Client: A helical tryptophan, touched by both antibody chains, stands out at this site on a PqqD family protein from Streptomycetaceae.

The target is: MREDEEMWTRVRPVSGVTGSVGAGGTLELRRDATGARWTGGASAAAMWIALQQHGWRLDATAIDLGRAWGMDPLLVRVALGRWVDELLEQGVVEDASEPCLRNNPPGGLSEQS

The starting Fv is: VH: QVQLVQSGAEVKKPGASVKVSCKAFGYTFTDYSMHWVRQAPGQGLEWVGWIDPENGETNYAQKFQGRVTMTRDTSISTAYMELSRLRSDDTAVYYCARFSFDNQFLYYMSYWGQGTMVTVSS VL: DIQMTQSPSSVSASVGDRVTIACRASQSILFDLNWYQQRPGKAPQLLIYAAKKLKSGVPSRFSGSGSGTDFTLTINSLQPEDFATYYCQQTSGDRYTFGGGTKLEIK

Co-folded model of the target and the binder:
Amino acid sequence: MREDEEMWTRVRPVSGVTGSVGAGGTLELRRDATGARWTGGASAAAMWIALQQHGWRLDATAIDLGRAWGMDPLLVRVALGRWVDELLEQGVVEDASEPCLRNNPPGGLSEQS
Amino acid sequence: QVQLVQSGAEVKKPGASVKVSCKAFGYTFTDYSMHWVRQAPGQGLEWVGWIDPENGETNYAQKFQGRVTMTRDTSISTAYMELSRLRSDDTAVYYCARFSFDNQFLYYMSYWGQGTMVTVSS
Amino acid sequence: DIQMTQSPSSVSASVGDRVTIACRASQSILFDLNWYQQRPGKAPQLLIYAAKKLKSGVPSRFSGSGSGTDFTLTINSLQPEDFATYYCQQTSGDRYTFGGGTKLEIK
């Protein structure tokens, strides 16, 4: 079990990775250069979309999903963090956390697109 | 009202094939994938695969790859599952089912056919 | 394929008991887990989706919890109509899979 979820406060898709909703309502992630593909269900699709909407910040995303799902945002944050860890390990996303050199503003900032 | 109506019971010998139909009512047939699930007597549920009725794309459980073929006829809103080279352990009730998740309202619906008993015996 | 391990395979209980059924996925499925109830001779009926959301009309004595790989269905204060077989189902991958089932029998 990881204790240091705070390592990943924000991510971004690796260049050349695209996501879409495929047949059966699943998330499909594809690396354009290699054609490598990954899939996920409705939760993964919702997480991917909500990450985009919240500037790829994990905390803001978990709060929004917690509200939408009627779940404790802290429980959602743990699940989201574990999924993002898998995406990081597979090279689908990369760390985009802000340096902790001064007080961070509240809420997330969009750093994608 | 959504309803899935399946073809009647079948009795087959080992080595034969069976084709089960599932007619859809009450919704736009091409908007949702159709799944097939089987259940041997006294056993659990086993997912067989799905077909996307709009384009005919299929995805089969590995166990059935090479023996199952799913097709559809959009003009009569009917899905089909054909299982070939039947064995006695293919004896089961075969269900069609529509599984749907609505991302806008975050709710899930499932609709099941009545089931089709397929008996494979010598 | 994502394997679903359901336990126990059967449980005997009395009316009024609290029963807990577990389901474990071979990899994370986030919240993409459904629970079904099946009575003999009938098609399964959806109880819970998205791990913890009750389908409309399902009594509140049913509850679901968990995320990722470990999930639980709980029935508080068992009623006579609750004696059935229960299945979990993952819908995270391209290929849906079910747990092996838990038969809930009257003691």

How do they meet?

Consultant: That tryptophan, target W69, lies against VH L106 and VL F31, while VL D32 hydrogen-bonds to target A42 and S43. All structures and binding outcomes here are computational estimates, and none has been measured. Numbering is sequential along each chain; binder residues carry VH or VL, and unprefixed ones are the target's.

Client: VL S92 shares a backbone hydrogen bond with G41, while VH S100 and VL G93 have no steady contact. Does VH S100D + VL S92G + VL G93S make a better binder?

Consultant: Yes, it is predicted to, and it becomes the running best. VL G92 keeps the bond, VL S93 grazes T26 and G41, and VH D100 stays clear. VL K53 gains a bond to W69's backbone, though VL F31 loses its bond to S43 and VL K52 leaves M71. No single substitution can take the credit.

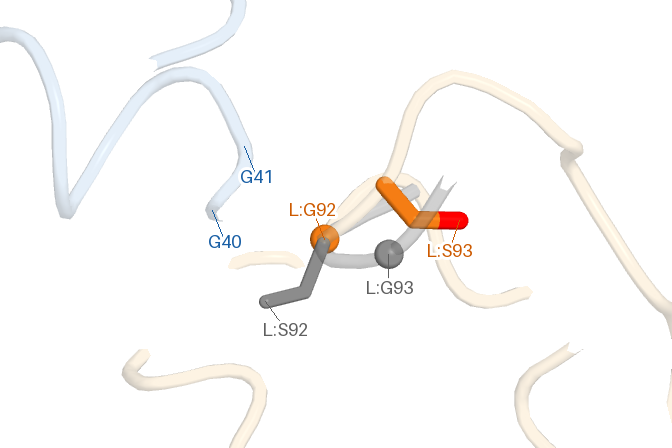
VL S92G + VL G93S beside G40 and G41, with old side chains gray, new ones orange and target residues blue. Here and below, any dashes link polar atoms that lie close in one sampled model; some don't hold up in repeat predictions, and the text doesn't count them.

Client: Neither VH S33 nor VH F99 steadily touches the target. Is VH S33L + VH F99E beneficial for engagement?

Consultant: Yes, it is modelled as beneficial, and both carry forward. VH L33 rests on A23, VH E99 brushes G24, and VL K52 returns to M71. Leucine against alanine's methyl group plausibly adds hydrophobic contact.

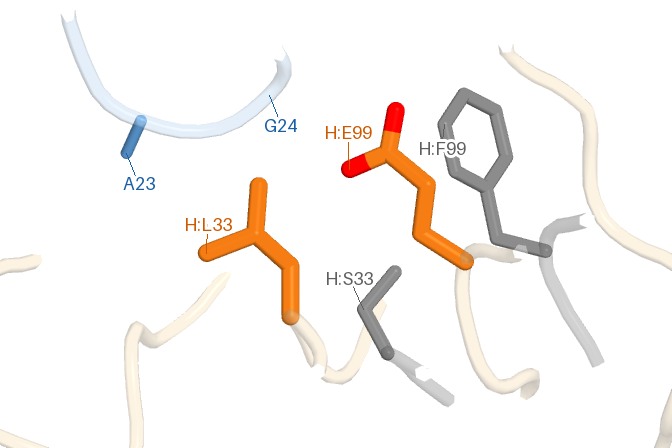
VH S33L + VH F99E with target A23 and G24.

Client: VL D32 bonds to A42 and S43, VH L33 meets A23, and VL K52 meets M71. Tell me whether VH L33S + VL D32S + VL K52Q improves affinity.

Consultant: No, predicted affinity drops sharply. No reliable bound structure emerges. I suspect the missing aspartate, whose carboxylate suits backbone amides at the start of a helix, but this mutant does not isolate it.

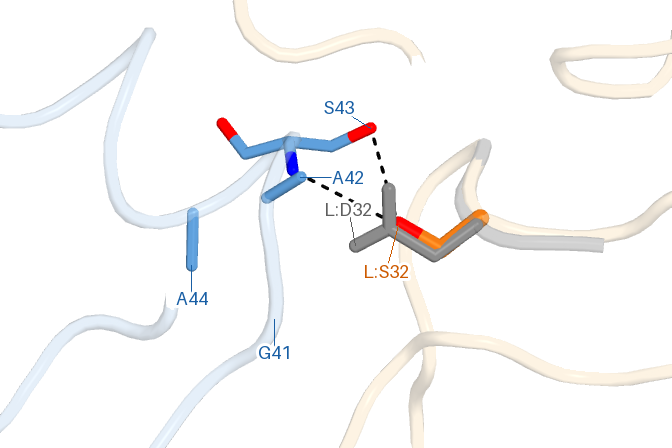
VL D32S with target G41, A42, S43 and A44.

Client: VL F31 lies against W69, M71 and A79, VL G92 bonds to G41, and VH D52 has no stable partner. Does VH D52T + VL F31W + VL G92L make a better binder?

Consultant: No, a far worse one by prediction. The antibody cannot be placed with confidence, so crowding by either larger VL side chain is only a guess.

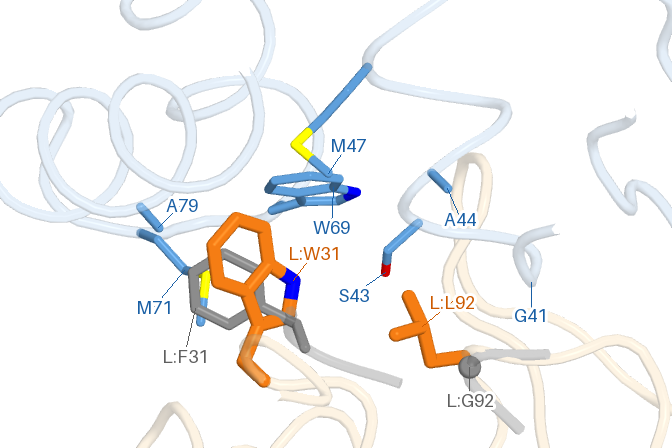
VL F31W + VL G92L among target G41, W69, M71 and A79.

Client: VL L30 contacts S43, A44, M47 and W83, VL T91 skims G41 and A42, and VL G92 holds G41. Can VL L30I + VL T91D + VL G92F be regarded as beneficial?

Consultant: No, it is computed to be strongly detrimental. VL F92 keeps the bond and reaches A44 and W83, but VL I30 touches only M47 and A79, and VL D91 loses contact. VH L33 leaves A23, and VH Y107 leaves G24 and G25. The added ring may displace its neighbours.

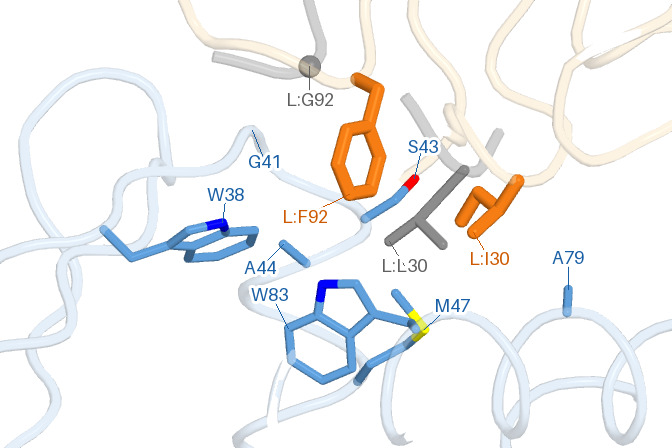
VL L30I + VL G92F with target G41, A44, M47, A79 and W83.

Client: VH Q104 grazes A68 and W69, and VL G92 has its G41 bond. Does affinity improve with VH Q104L + VL G92Q?

Consultant: No, expected affinity falls steeply. There is no trustworthy complex to inspect, but again a larger residue at VL 92 accompanies a large loss, suggesting limited room.

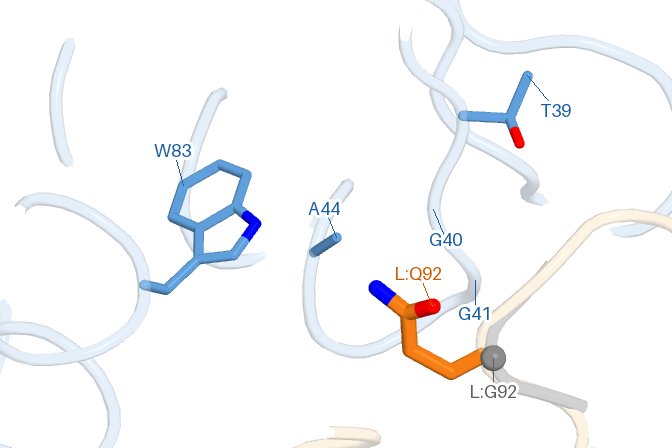
VL G92Q near target T39, G40, G41, A44 and W83.

Client: VL L30 sits against S43, A44, M47 and W83, and VL K53 bonds to W69's backbone. Is the binder better with VL L30F + VL K53G?

Consultant: No, it is predicted to be much worse. VL G53 loses the bond, and VL F30 lies against M47, W69, V76, A79 and L80. The antibody shifts, gaining contacts at W69 and T26 but releasing A23, G24 and G25. Either the bulkier ring or the lost bond could be responsible.

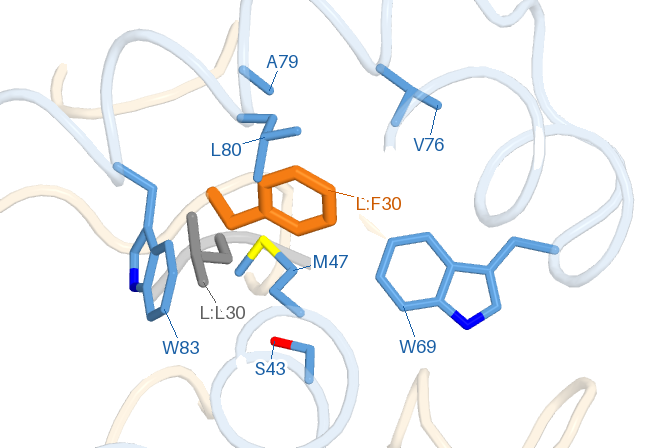
VL L30F among target M47, W69, V76, A79, L80 and W83.

Client: VL K52 leans on M71. Is VL K52S beneficial for engagement?

Consultant: Yes, the predictions show a benefit, and it joins the running best. Serine only brushes M71, so added contact is not the explanation. Perhaps a long, charged side chain is costly beside nonpolar methionine.

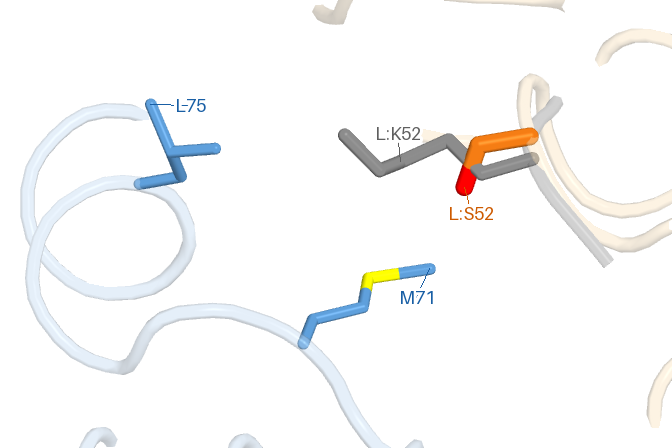
VL K52S beside target M71 and L75.

Client: VH Q104 now rests on A68, VL L30 keeps its helical patch, and VL D94 skims T26 and T39. Tell me whether VH Q104L + VL L30I + VL D94S improves affinity.

Consultant: No, predicted affinity is about steady, so the running best stands. VL I30 keeps leucine's partners, VL S94 grazes T26, and VH L104's backbone bonds to W69. VH F105 gains G25, A42 and I49, while VL D32 eases off G41. Gains and losses may cancel.

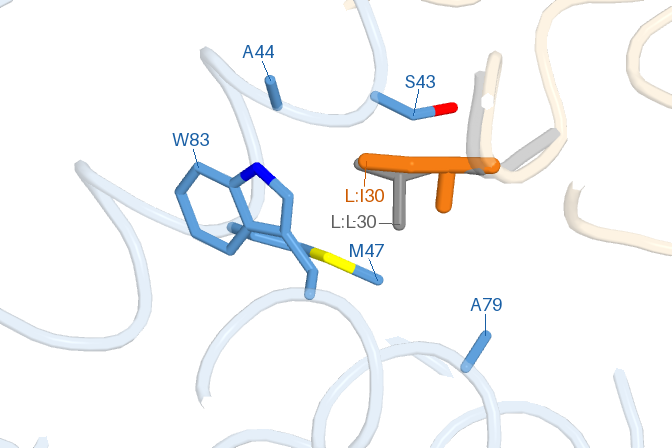
VL L30I with target S43, A44, M47, A79 and W83.

Client: VL G92 bonds backbone to backbone with G41. Does VL G92P make a better binder?

Consultant: No, the modelled binder is far worse. Proline contacts G24 and A42, and VH F105 reaches I49, but the G41 bond disappears. Proline lacks an amide hydrogen and restricts the backbone, either of which could prevent that pairing.

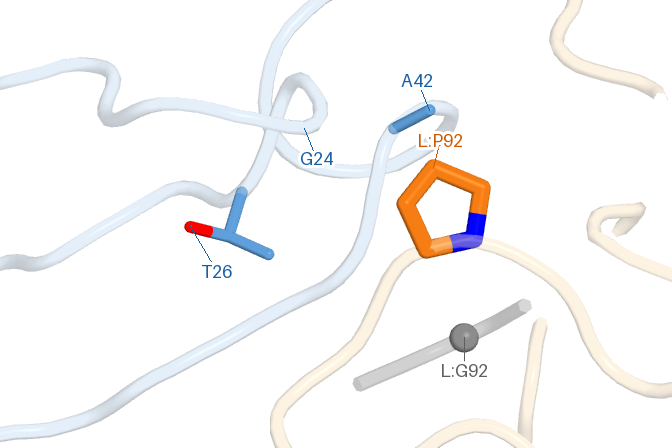
VL G92P with target G24, T26 and A42, the old binder laid onto the new pose.

Client: VH F101 and VL I29 currently have no steady contact, and VL T91 skims G41 and A42. Can VH F101Y + VL I29V + VL T91S be regarded as beneficial?

Consultant: Yes, it is predicted to be, and this mutant becomes the running best. VH Y101 stays clear, VL V29 brushes S43, and VL S91 touches as lightly as before. VL F31 regains its backbone bond to S43, possibly because smaller neighbours let its loop settle.

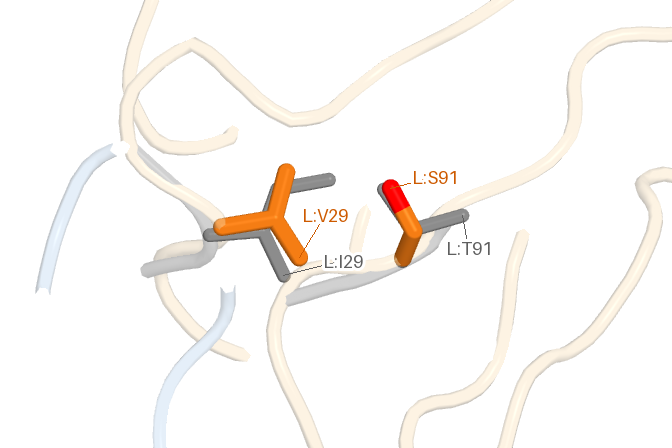
Close-up of VL I29V + VL T91S.

Client: VH L33 rests on A23, and VL S91 grazes G41 and A42. Does VH L33N + VL S91T improve affinity?

Consultant: No, computed affinity drops. VL T91 keeps those light contacts, but VH N33 merely brushes A23 and G24, and VH W50 loses A23. A polar amide probably suits that alanine less well than leucine does, though the threonine may contribute.

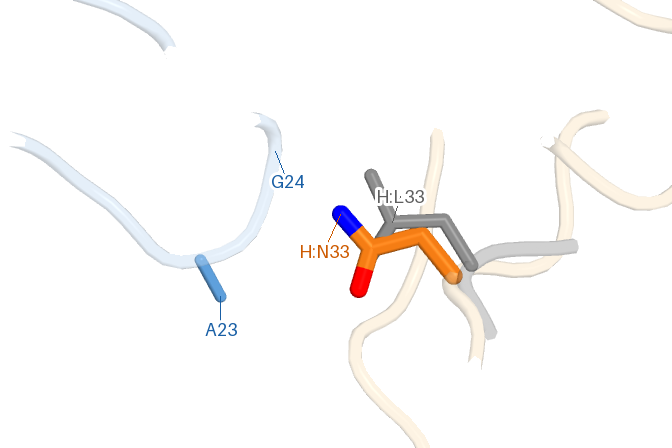
VH L33N beside target A23 and G24.

Client: VH D52 brushes A23, VL K53 bonds to W69's backbone, and VL S91 skims G41 and A42. Does VH D52E + VL K53R + VL S91D give a better binder?

Consultant: No, a worse one is predicted. The light contacts persist, and VL R53 keeps the bond while also lying against W69. However, VL F31 loses its S43 bond and its V76 contact. A charge at VL 91 might disturb the neighbouring loop, but the cause is unresolved.

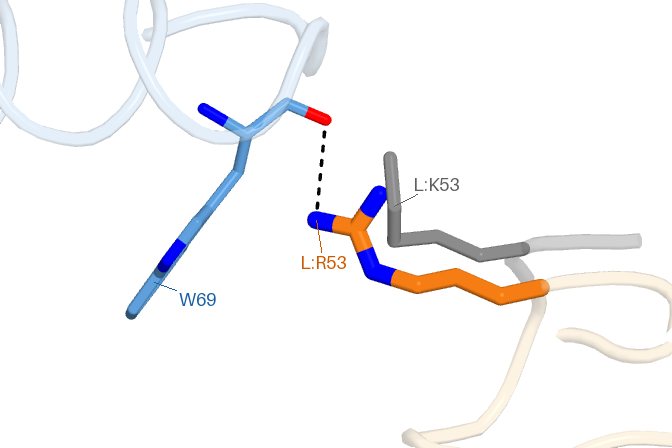
VL K53R beside target W69.

Client: VH Y107 covers G24, G25 and A42, VL D32 bonds to A42 and S43, and VL S91 grazes G41 and A42. Is VH Y107F + VL D32P + VL S91T beneficial?

Consultant: No, it is expected to be severely detrimental. No dependable binding arrangement is found. Proline cannot reproduce aspartate's hydrogen bonds, which makes it the likeliest cause.

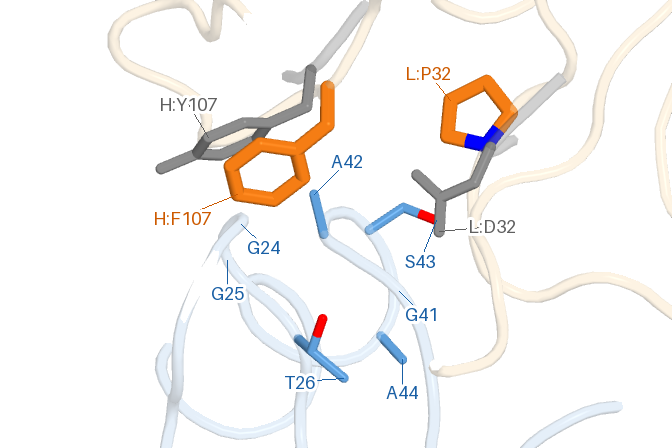
VL D32P + VH Y107F with target G24, G25, A42 and S43, the mutant laid onto the earlier design's pose.

Client: VH Q104 contacts A68 and W69, and VH Y107 covers G24, G25 and A42. VL D94 now touches T39 and forms a salt bridge with R37. Tell me whether VH Q104K + VH Y107T + VL D94S improves affinity.

Consultant: No, modelled affinity declines. VH K104 keeps its partners, but VH T107 only skims G24 and A42, VL S94 just brushes T26, and VL F31 loses its S43 bond. Losing either the ring or the salt bridge could matter.

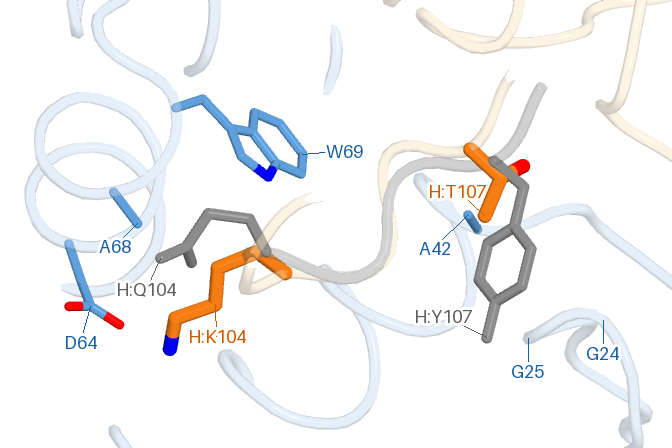
VH Q104K + VH Y107T with target G24, G25, A42, A68 and W69.

Client: VL D94 pairs with R37 and touches T39. Does VL D94L make a better binder?

Consultant: No, it is predicted to be much the same, and is not kept. Leucine lies against T26 and T39. Either the salt bridge is worth little or the new packing compensates.

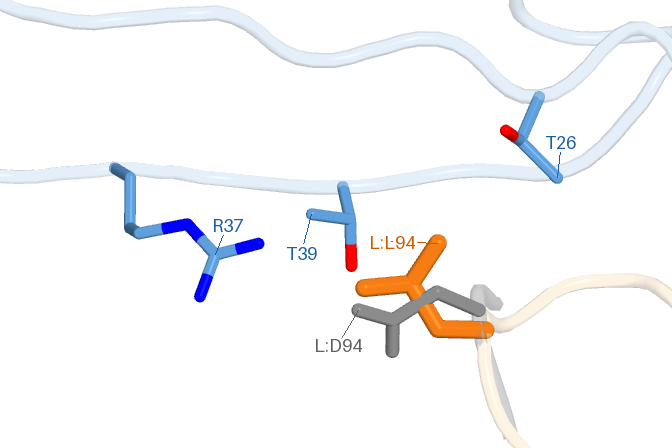
VL D94L with target T26, R37 and T39.

Client: VH Y107 lies across G24, G25 and A42. Can VH Y107S alone be regarded as beneficial?

Consultant: No, its computed effect is detrimental. Serine scarcely reaches G24, and VH Q104 loses W69. Glycines leave their backbone exposed, and a broad ring probably covers it better than serine or threonine can.

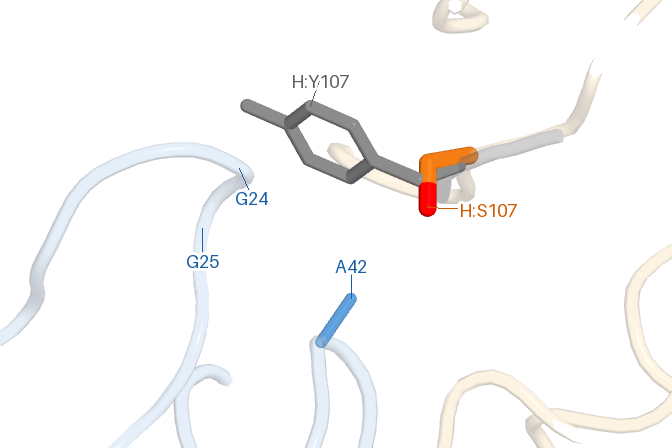
VH Y107S with target G24, G25 and A42.

Client: Which design is best overall?

Consultant: The one carrying VH S33L + VH F99E + VH S100D + VH F101Y and VL I29V + VL K52S + VL T91S + VL S92G + VL G93S. Its interface is confidently modelled, and its predicted binding is far better than the starting design's.

Its sequence is: VH: QVQLVQSGAEVKKPGASVKVSCKAFGYTFTDYLMHWVRQAPGQGLEWVGWIDPENGETNYAQKFQGRVTMTRDTSISTAYMELSRLRSDDTAVYYCAREDYDNQFLYYMSYWGQGTMVTVSS VL: DIQMTQSPSSVSASVGDRVTIACRASQSVLFDLNWYQQRPGKAPQLLIYAASKLKSGVPSRFSGSGSGTDFTLTINSLQPEDFATYYCQQSGSDRYTFGGGTKLEIK

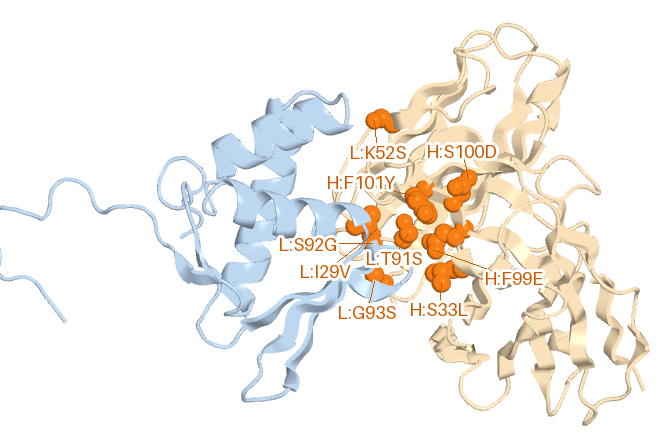
The whole final complex, target pale blue and binder pale orange, with side chains that differ from the start as orange spheres.

Client: What does this target want from a binder?

Consultant: The predictions favor hydrogen bonds at G41, A42 and S43, supplied by aspartate at VL 32 and the backbone of glycine at VL 92. Around these they favor nonpolar cover: an aliphatic residue at VL 30 against M47 and W83, phenylalanine at VL 31 against W69 and M71, leucine at VH 33 on A23, and tyrosine at VH 107 over G24 and G25. Serine is preferred to lysine at VL 52, VL K53 bonds to W69's backbone, and VL 94 accepts aspartate or leucine.

Single substitutions argue against proline at VL 92 and serine at VH 107. With less certainty, combined mutants argue against bulk at VL 92, replacing VL D32, enlarging VL 30 or VL 31, a polar residue at VH 33, and aspartate at VL 91.